# Mutating a nanobody against a DUF5679 domain-containing protein

Target, a DUF5679 domain-containing protein from the Microgenomates group: MFKNIIAPVQAWLLLQGRCVGCGKSLSKGIRKKGKEEDTVTCKTCGRIFIFDKNKKIYRRAPLITRG

Starting nanobody (VHH): QVQLQESGGGLVQPGGSLRLSCAASGSSFSFNFMGWYRQDPGKGRELVALINFFNDPTYAGSVKGRFTISRDNAKNTVYLEMSSLKPEDTAVYYCNAISMSGDTDGLPFWGQGTQVTVSS

Computed backbone of the complex, before any changes:
Amino acid sequence: MFKNIIAPVQAWLLLQGRCVGCGKSLSKGIRKKGKEEDTVTCKTCGRIFIFDKNKKIYRRAPLITRG
Amino acid sequence: QVQLQESGGGLVQPGGSLRLSCAASGSSFSFNFMGWYRQDPGKGRELVALINFFNDPTYAGSVKGRFTISRDNAKNTVYLEMSSLKPEDTAVYYCNAISMSGDTDGLPFWGQGTQVTVSS
């Protein structure tokens, strides 16, 4: 059986700009603009992501931000 | 008990086509993602295609334009239509399904694999 595939799948989805929970595009999410980073909430499942404006990549928000 | 069963593999000539199917049984819940991975002897595993519950697909660059993933949520079944097959597509293809809940890690399920061989 393959090793843990969840983290690689989530990384692959984030590179595509998609929610790691439901796969919907984060470009359609609720965006709260910041100076160097935006906070993006998936409208379908409510998961929260951070968009790094310099690198133009998404990551999952820290637990405290997802509260 | 969730079980995934692949079918449709086989031997095909370069340029040929195959349709893989994978049915999930033993689940009372839907999967957030279903997909296909492939593993070549002596090489690592490659994610080939992934599809969410809403039939939004994502493909590896090496198969884009040649492979089509789809799913039938009523049957808990995912398909991979493979066309313009090349020798480098030769691999064991594994069906995968992922259930995501809350903020925790997803729960993956795997099939046993089906061999696809592209050779003259």

The site on the target included a hydrophobic helical face (I5, I6, V9, W12, L13), a loop running from R18 to K24, and a basic patch (R47, R60, R66). Residues were numbered sequentially along each chain, without an antibody scheme.

All structures were modelled, and every effect on binding was a computed judgment of the interface, not a measurement. Each step mutated the incumbent, meaning the best design so far.

## Step 1: T58M

T58M was predicted to bind better and became the incumbent. In CDR2, threonine had touched target W12 and Q16 and hydrogen-bonded to target R18. Methionine lay against target W12, L13 and R18, and framework Y37 gained contact with target I5. The longer nonpolar side chain probably covered the helix well enough to offset the loss of the binder's T58 and P57 hydrogen bonds.

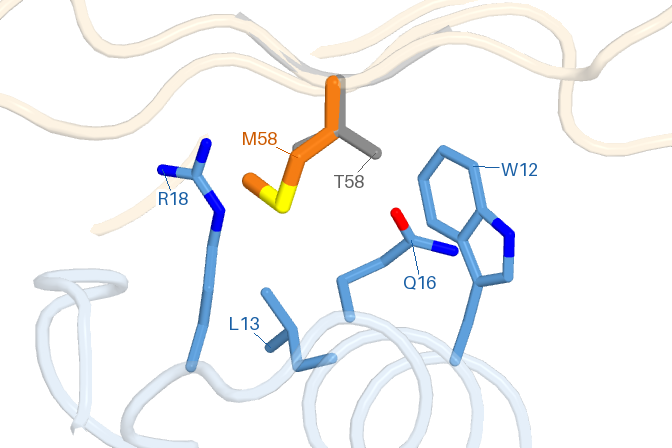
T58M, with the old side chain in gray, the new one in orange, and target W12, L13, Q16 and R18 in blue. Throughout, dashed lines are the polar contacts of just the one model drawn; the discussion ignores those that don't recur across predictions.

## Step 2: T104D

T104D was predicted to be tolerated, with no clear gain, so the incumbent stayed. In CDR3, threonine had lacked a steady partner. Aspartate formed salt bridges with target R60 and R66 and a backbone hydrogen bond to target Q10. These attractive contacts did not explain the flat result.

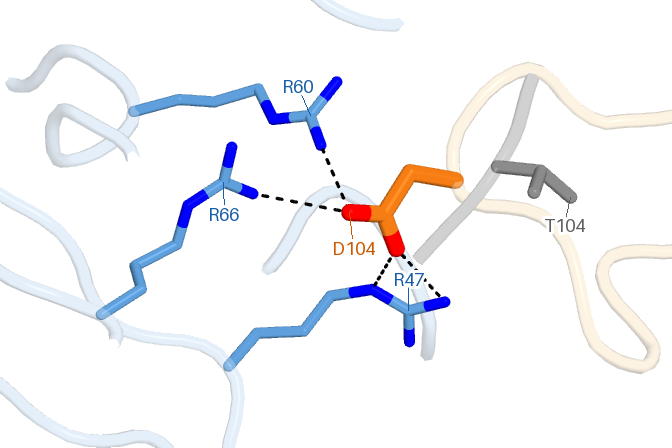
T104D beside target R47, R60 and R66.

## Step 3: F33P+L50M+P57L

Predicted affinity fell sharply with F33P+L50M+P57L, and no reliable complex emerged. F33 in CDR1 had covered target L13 and V20 through G23. In CDR2, L50 had met target W12 and L13, while P57 only grazed target R18. Losing the aromatic ring was a plausible cause, though not isolated here.

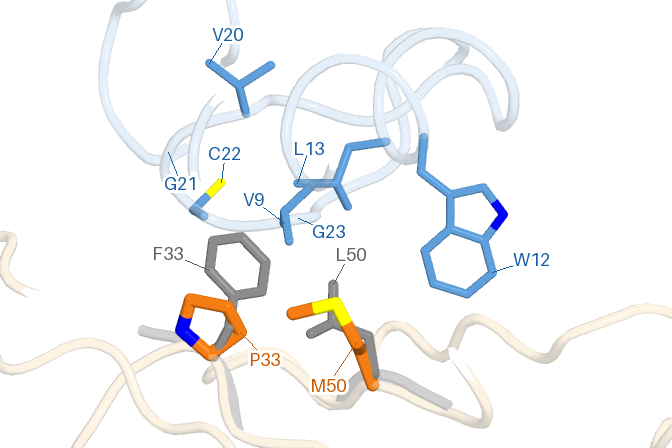
F33P+L50M laid onto the earlier pose, near target W12, L13 and V20 through G23.

## Step 4: D103Y+L107V+P108D

D103Y+L107V+P108D, all in CDR3, was computed to be favorable and was carried forward. In the incumbent, D103 had rested against target L63. Tyrosine reached target R47, L63 and R66, hydrogen-bonding to the backbone of target I48 and, through its own backbone, to R47. Binder T104 gained contact with target R60. V107 still skimmed target I6, and D108 kept proline's contacts with target I5 and I6. The tyrosine changed the contacts most, but credit belonged to the set.

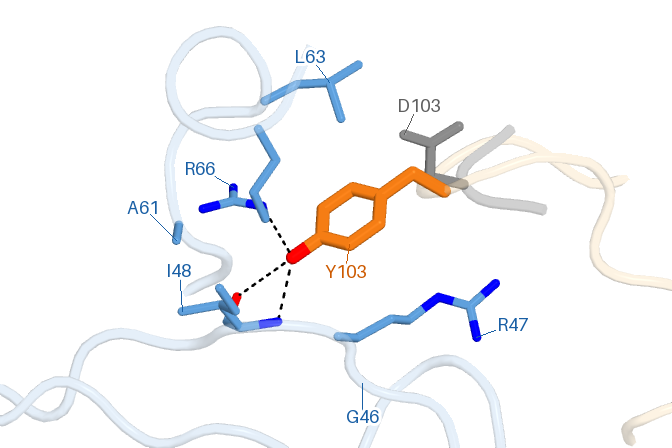
D103Y among target R47, I48, L63 and R66.

## Step 5: D56P+G102M+Y103G+D108E

D56P+G102M+Y103G+D108E was predicted to be severely damaging, leaving the binding mode uncertain. It removed the CDR2 aspartate that paired with target K24 and the tyrosine lying on the basic patch. It also enlarged binder G102, whose backbone had bonded to target R47, and D108, beside target I5 and I6. Any of these could have contributed.

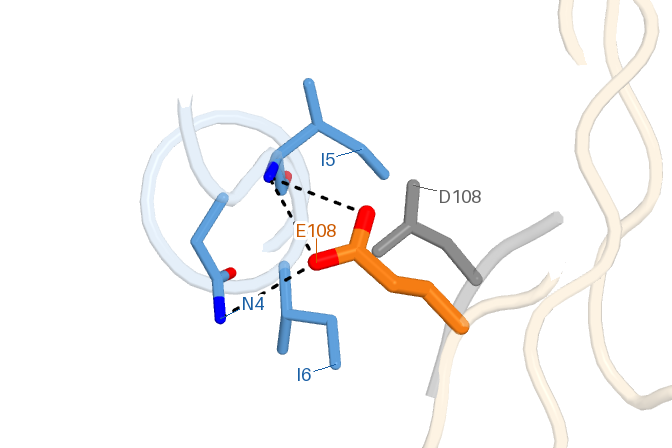
D108E next to target N4, I5 and I6.

## Step 6: N96Y+I98T+Y103F

N96Y+I98T+Y103F was predicted to bind worse. Within CDR3, Y96 reached target V9, but T98 lost isoleucine's hold on target I5 and V9. F103, lacking the hydroxyl, merely brushed target L63. Binder T104 and D108 also let go of target R60 and I5, respectively, suggesting a loosened loop.

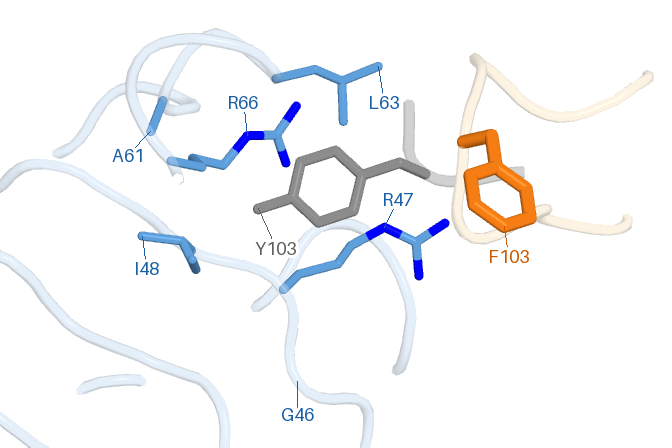
Y103F with target R47, I48, L63 and R66.

## Step 7: N52G

N52G alone was expected to hurt. The CDR2 asparagine had hydrogen-bonded to the backbone of target C22, which glycine scarcely reached. A new salt bridge from binder D56 to target R18 apparently did not make up for the missing amide.

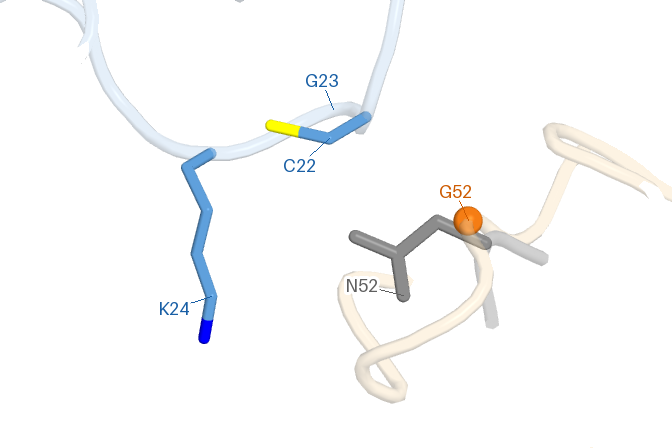
N52G beside target C22, G23 and K24.

## Step 8: F54E+Y59F+Y103M

F54E+Y59F+Y103M was computed to be unfavorable. In CDR2, F54 had lain against target K24 and T44. Glutamate formed a salt bridge with that lysine, but binder D56 lost its own. Binder position 59 stayed marginal to target W12. M103 found no steady partner, and its neighbors G102 and T104 lost target R47 and R60, so CDR3 seemed to withdraw from the basic patch.

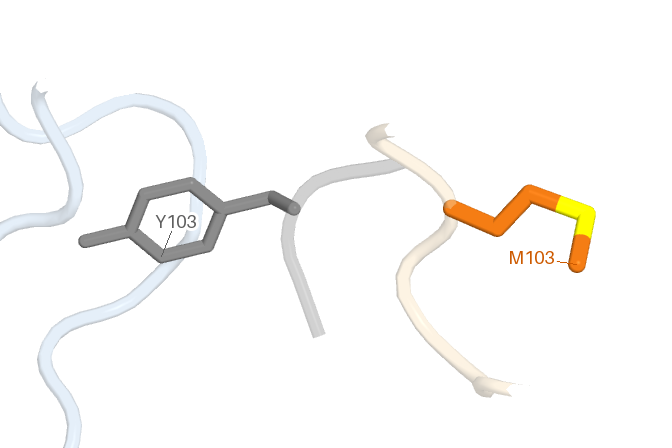
Y103M, with the old binder laid onto the new pose and no target residue close enough to draw.

## Step 9: I98N+G102N+T104L+D108Y

I98N+G102N+T104L+D108Y was predicted to bind far worse and could not be placed with confidence. These CDR3 positions had contacted target I5, I6, V9, R47 and R60. Turning a polar asparagine toward the hydrophobic helix at position 98 was one possible cause.

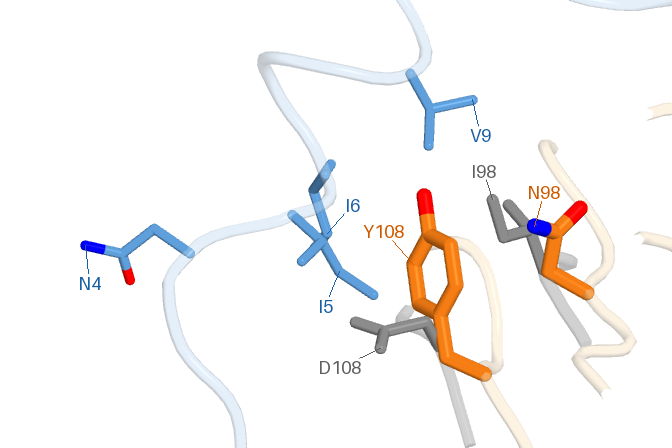
D108Y+I98N near target I5, I6 and V9.

## Step 10: D108K

With D108K, predicted affinity dropped steeply. Lysine kept contact with target I6 but lost I5. Binder T104 left target R60, although Y103 gained a backbone hydrogen bond to that arginine. Such modest shifts did not explain so large a drop; a long, positive side chain may have been poorly suited to this spot.

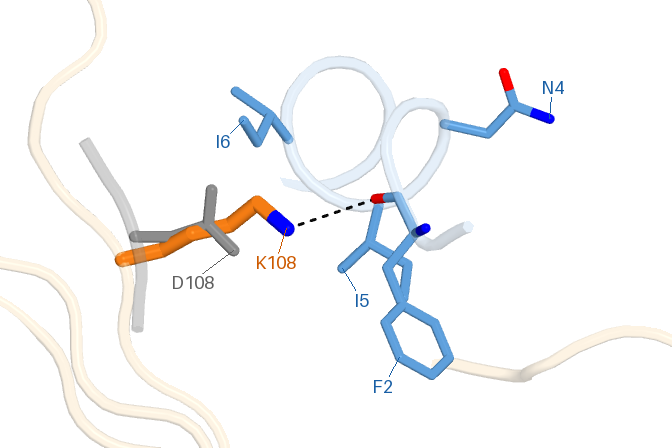
D108K alongside target F2, N4, I5 and I6.

## Step 11: F33L+F54Y+T104S

F33L+F54Y+T104S was expected to hurt badly and gave no dependable pose. The binder's two phenylalanines had lined the target loop from V20 to K24, and T104 had touched target R60. The mutations were chemically mild, yet the set was not tolerated.

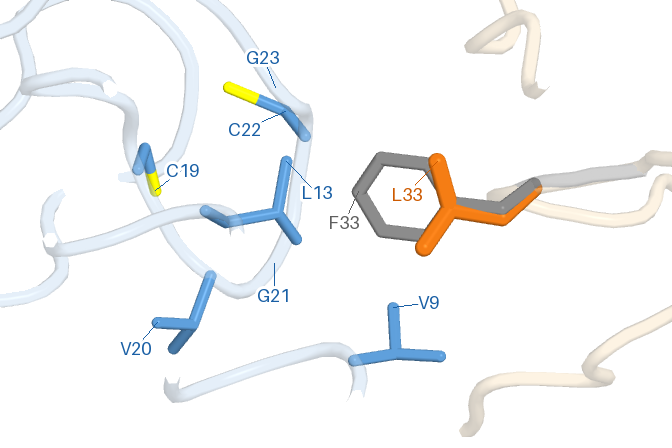
F33L laid onto the earlier pose, with target L13 and C19 through G23.

## Step 12: F33V

F33V by itself was predicted to be severely damaging, again without a trustworthy pose. This isolated the importance of the CDR1 position. Valine is hydrophobic but short, and probably could not span target L13 and V20 through G23 as the flat ring had.

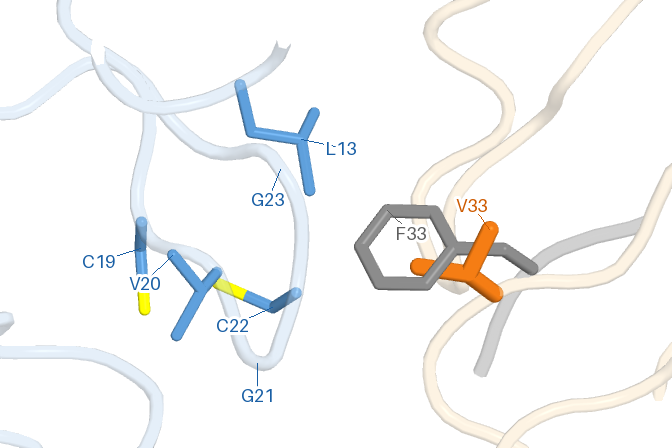
F33V facing target L13 and C19 through G23.

## Step 13: F54Y+I98T+Y103F

Predicted affinity fell with F54Y+I98T+Y103F. Binder Y54 preserved the contacts with target K24 and T44. T98 gave up target I5 and V9 and only grazed I6, while F103 traded the basic patch for a backbone hydrogen bond to target Q10. Binder T104 and D108 lost the same contacts as in step 6, casting suspicion on the shared I98T+Y103F pair.

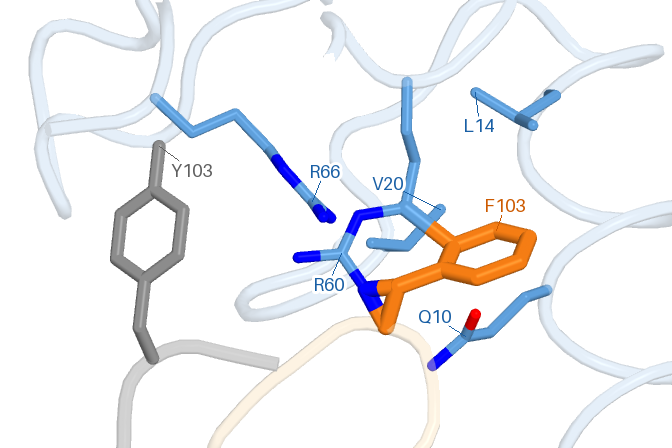
Y103F, with the old binder laid onto the new pose, near target Q10, R60 and R66.

## Step 14: F54L+I98V+T104L+G106D

F54L+I98V+T104L+G106D was computed to be strongly unfavorable. It shrank the binder side chains facing target K24 and T44 (position 54) and I5 and V9 (position 98). It also put leucine where threonine had met target R60, and a charge near target I6. Without a credible complex, the cause stayed unresolved.

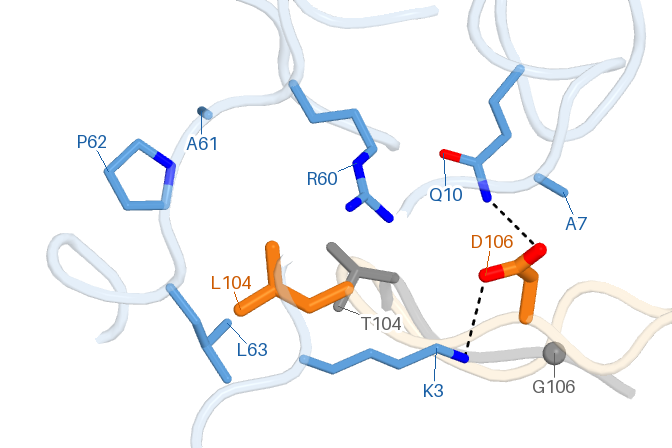
T104L+G106D near target Q10, R60 and L63.

## Step 15: F33G+Y103L+D108M

F33G+Y103L+D108M was predicted to bind much worse, with no settled orientation. It stripped away the binder rings covering the target's loop and basic patch, and replaced the aspartate beside target I5 and I6. Given F33V, the loss of F33 might have sufficed.

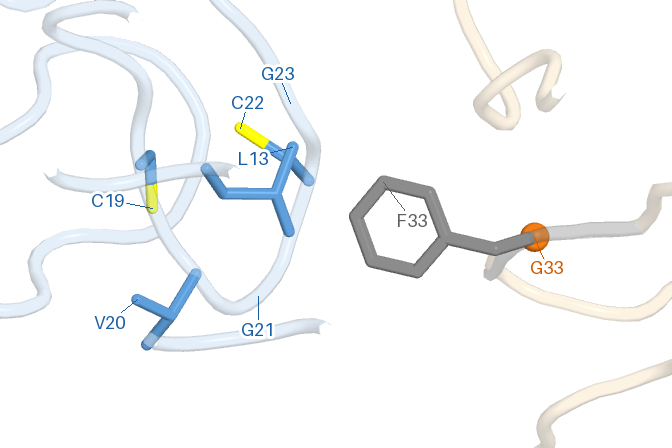
F33G laid onto the earlier pose, beside target L13 and C19 through G23.

## Step 16: N52H+F54V+Y103L

N52H+F54V+Y103L was expected to hurt greatly, and its placement was unreliable. Even with F33 intact, the binder apparently could not absorb simultaneous changes to its contacts with target C22, K24 and the basic patch.

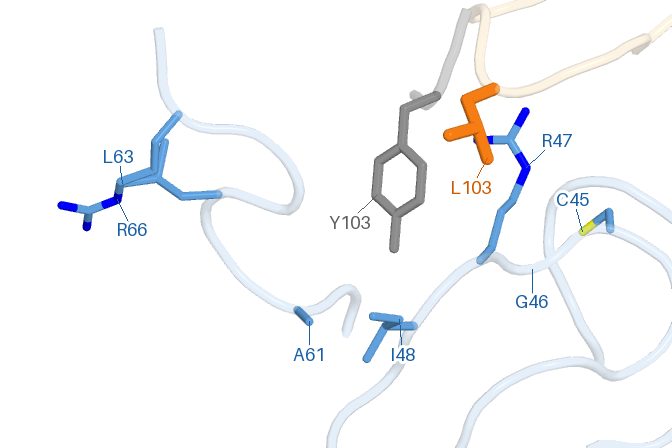
Y103L among target R47, I48, L63 and R66.

## Step 17: I98M+T104D+G106M

I98M+T104D+G106M was predicted to be damaging. Binder M98 kept target I5 and V9 and added I6, which M106 also met more fully than glycine had. D104 formed salt bridges with target R60 and R66, and binder M100 reached target R47, while D108 lost target I5. These mostly richer contacts did not account for the decline.

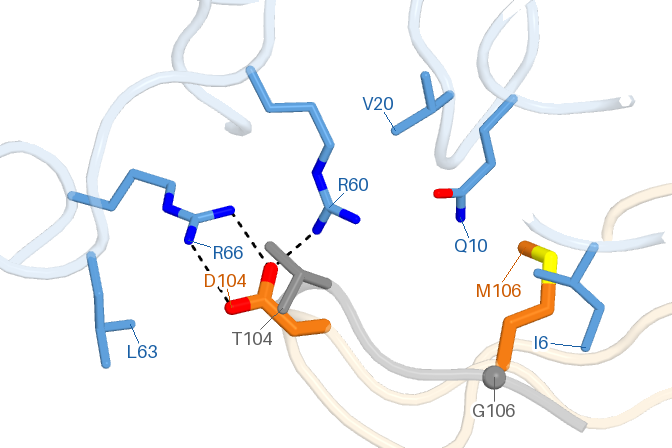
T104D+G106M with target I6, R60 and R66.

## Step 18: S99K+S101G+G102R+T104D

S99K+S101G+G102R+T104D was predicted to be advantageous and replaced the incumbent from step 4. In CDR3, K99, like serine, had no steady partner. The backbone hydrogen bond to target R47 moved from position 102 to G101, and the backbones of R102 and Y103 bonded to target R60. D104 paired with target R60 and R66, and binder M100 gained target I6 and Q10. Y103 lost target R47 and I48.

Since T104D alone had been neutral in an earlier background, the gain may have reflected a rearranged loop that presented the aspartate better.

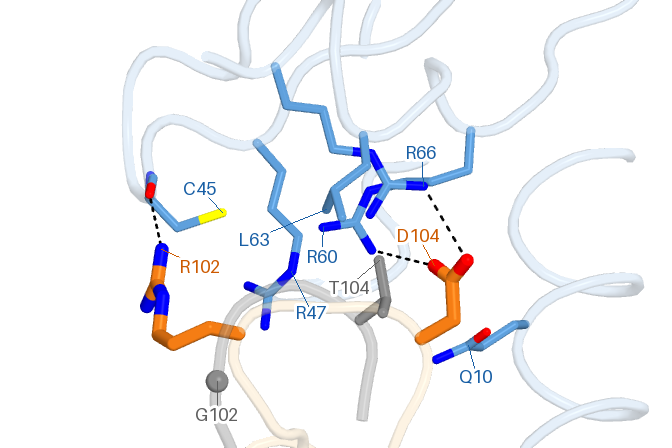
T104D+G102R among target Q10, R47, R60 and R66.

## The resulting design

The best design was T58M+S99K+S101G+G102R+D103Y+T104D+L107V+P108D, accumulated in steps 1, 4 and 18. It was predicted to bind far better than the start, with moderate confidence in the modelled interface.

Final sequence: QVQLQESGGGLVQPGGSLRLSCAASGSSFSFNFMGWYRQDPGKGRELVALINFFNDPMYAGSVKGRFTISRDNAKNTVYLEMSSLKPEDTAVYYCNAIKMGRYDDGVDFWGQGTQVTVSS

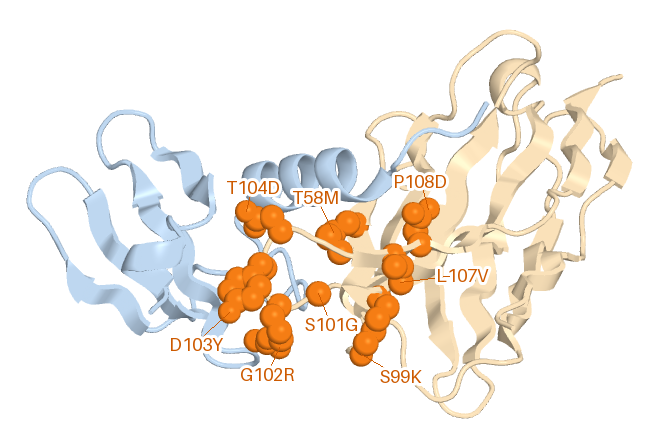
The whole final complex, with the target pale blue, the binder pale orange and the side chains that differ from the start as orange spheres.

## What the target wanted from a binder

Against the target loop, the predictions favored an aromatic ring at binder position 33 and a hydrogen-bonding amide at 52, both supported by single mutations. Aromatic F54 and acidic D56 held target K24, though neither was tested alone.

Along the target helix, they favored hydrophobic cover, with methionine at binder position 58 joining L47, L50, I98 and M100. At the basic patch, they favored a CDR3 offering backbone hydrogen bonds from positions 101 to 103, tyrosine at 103 and aspartate at 104, features that improved the design only in combinations.

The predictions argued against shrinking binder F33, removing the N52 side chain or placing lysine at 108. Every set that replaced binder I98 or Y103 also fared worse, and extra salt bridges did not by themselves ensure higher predicted affinity.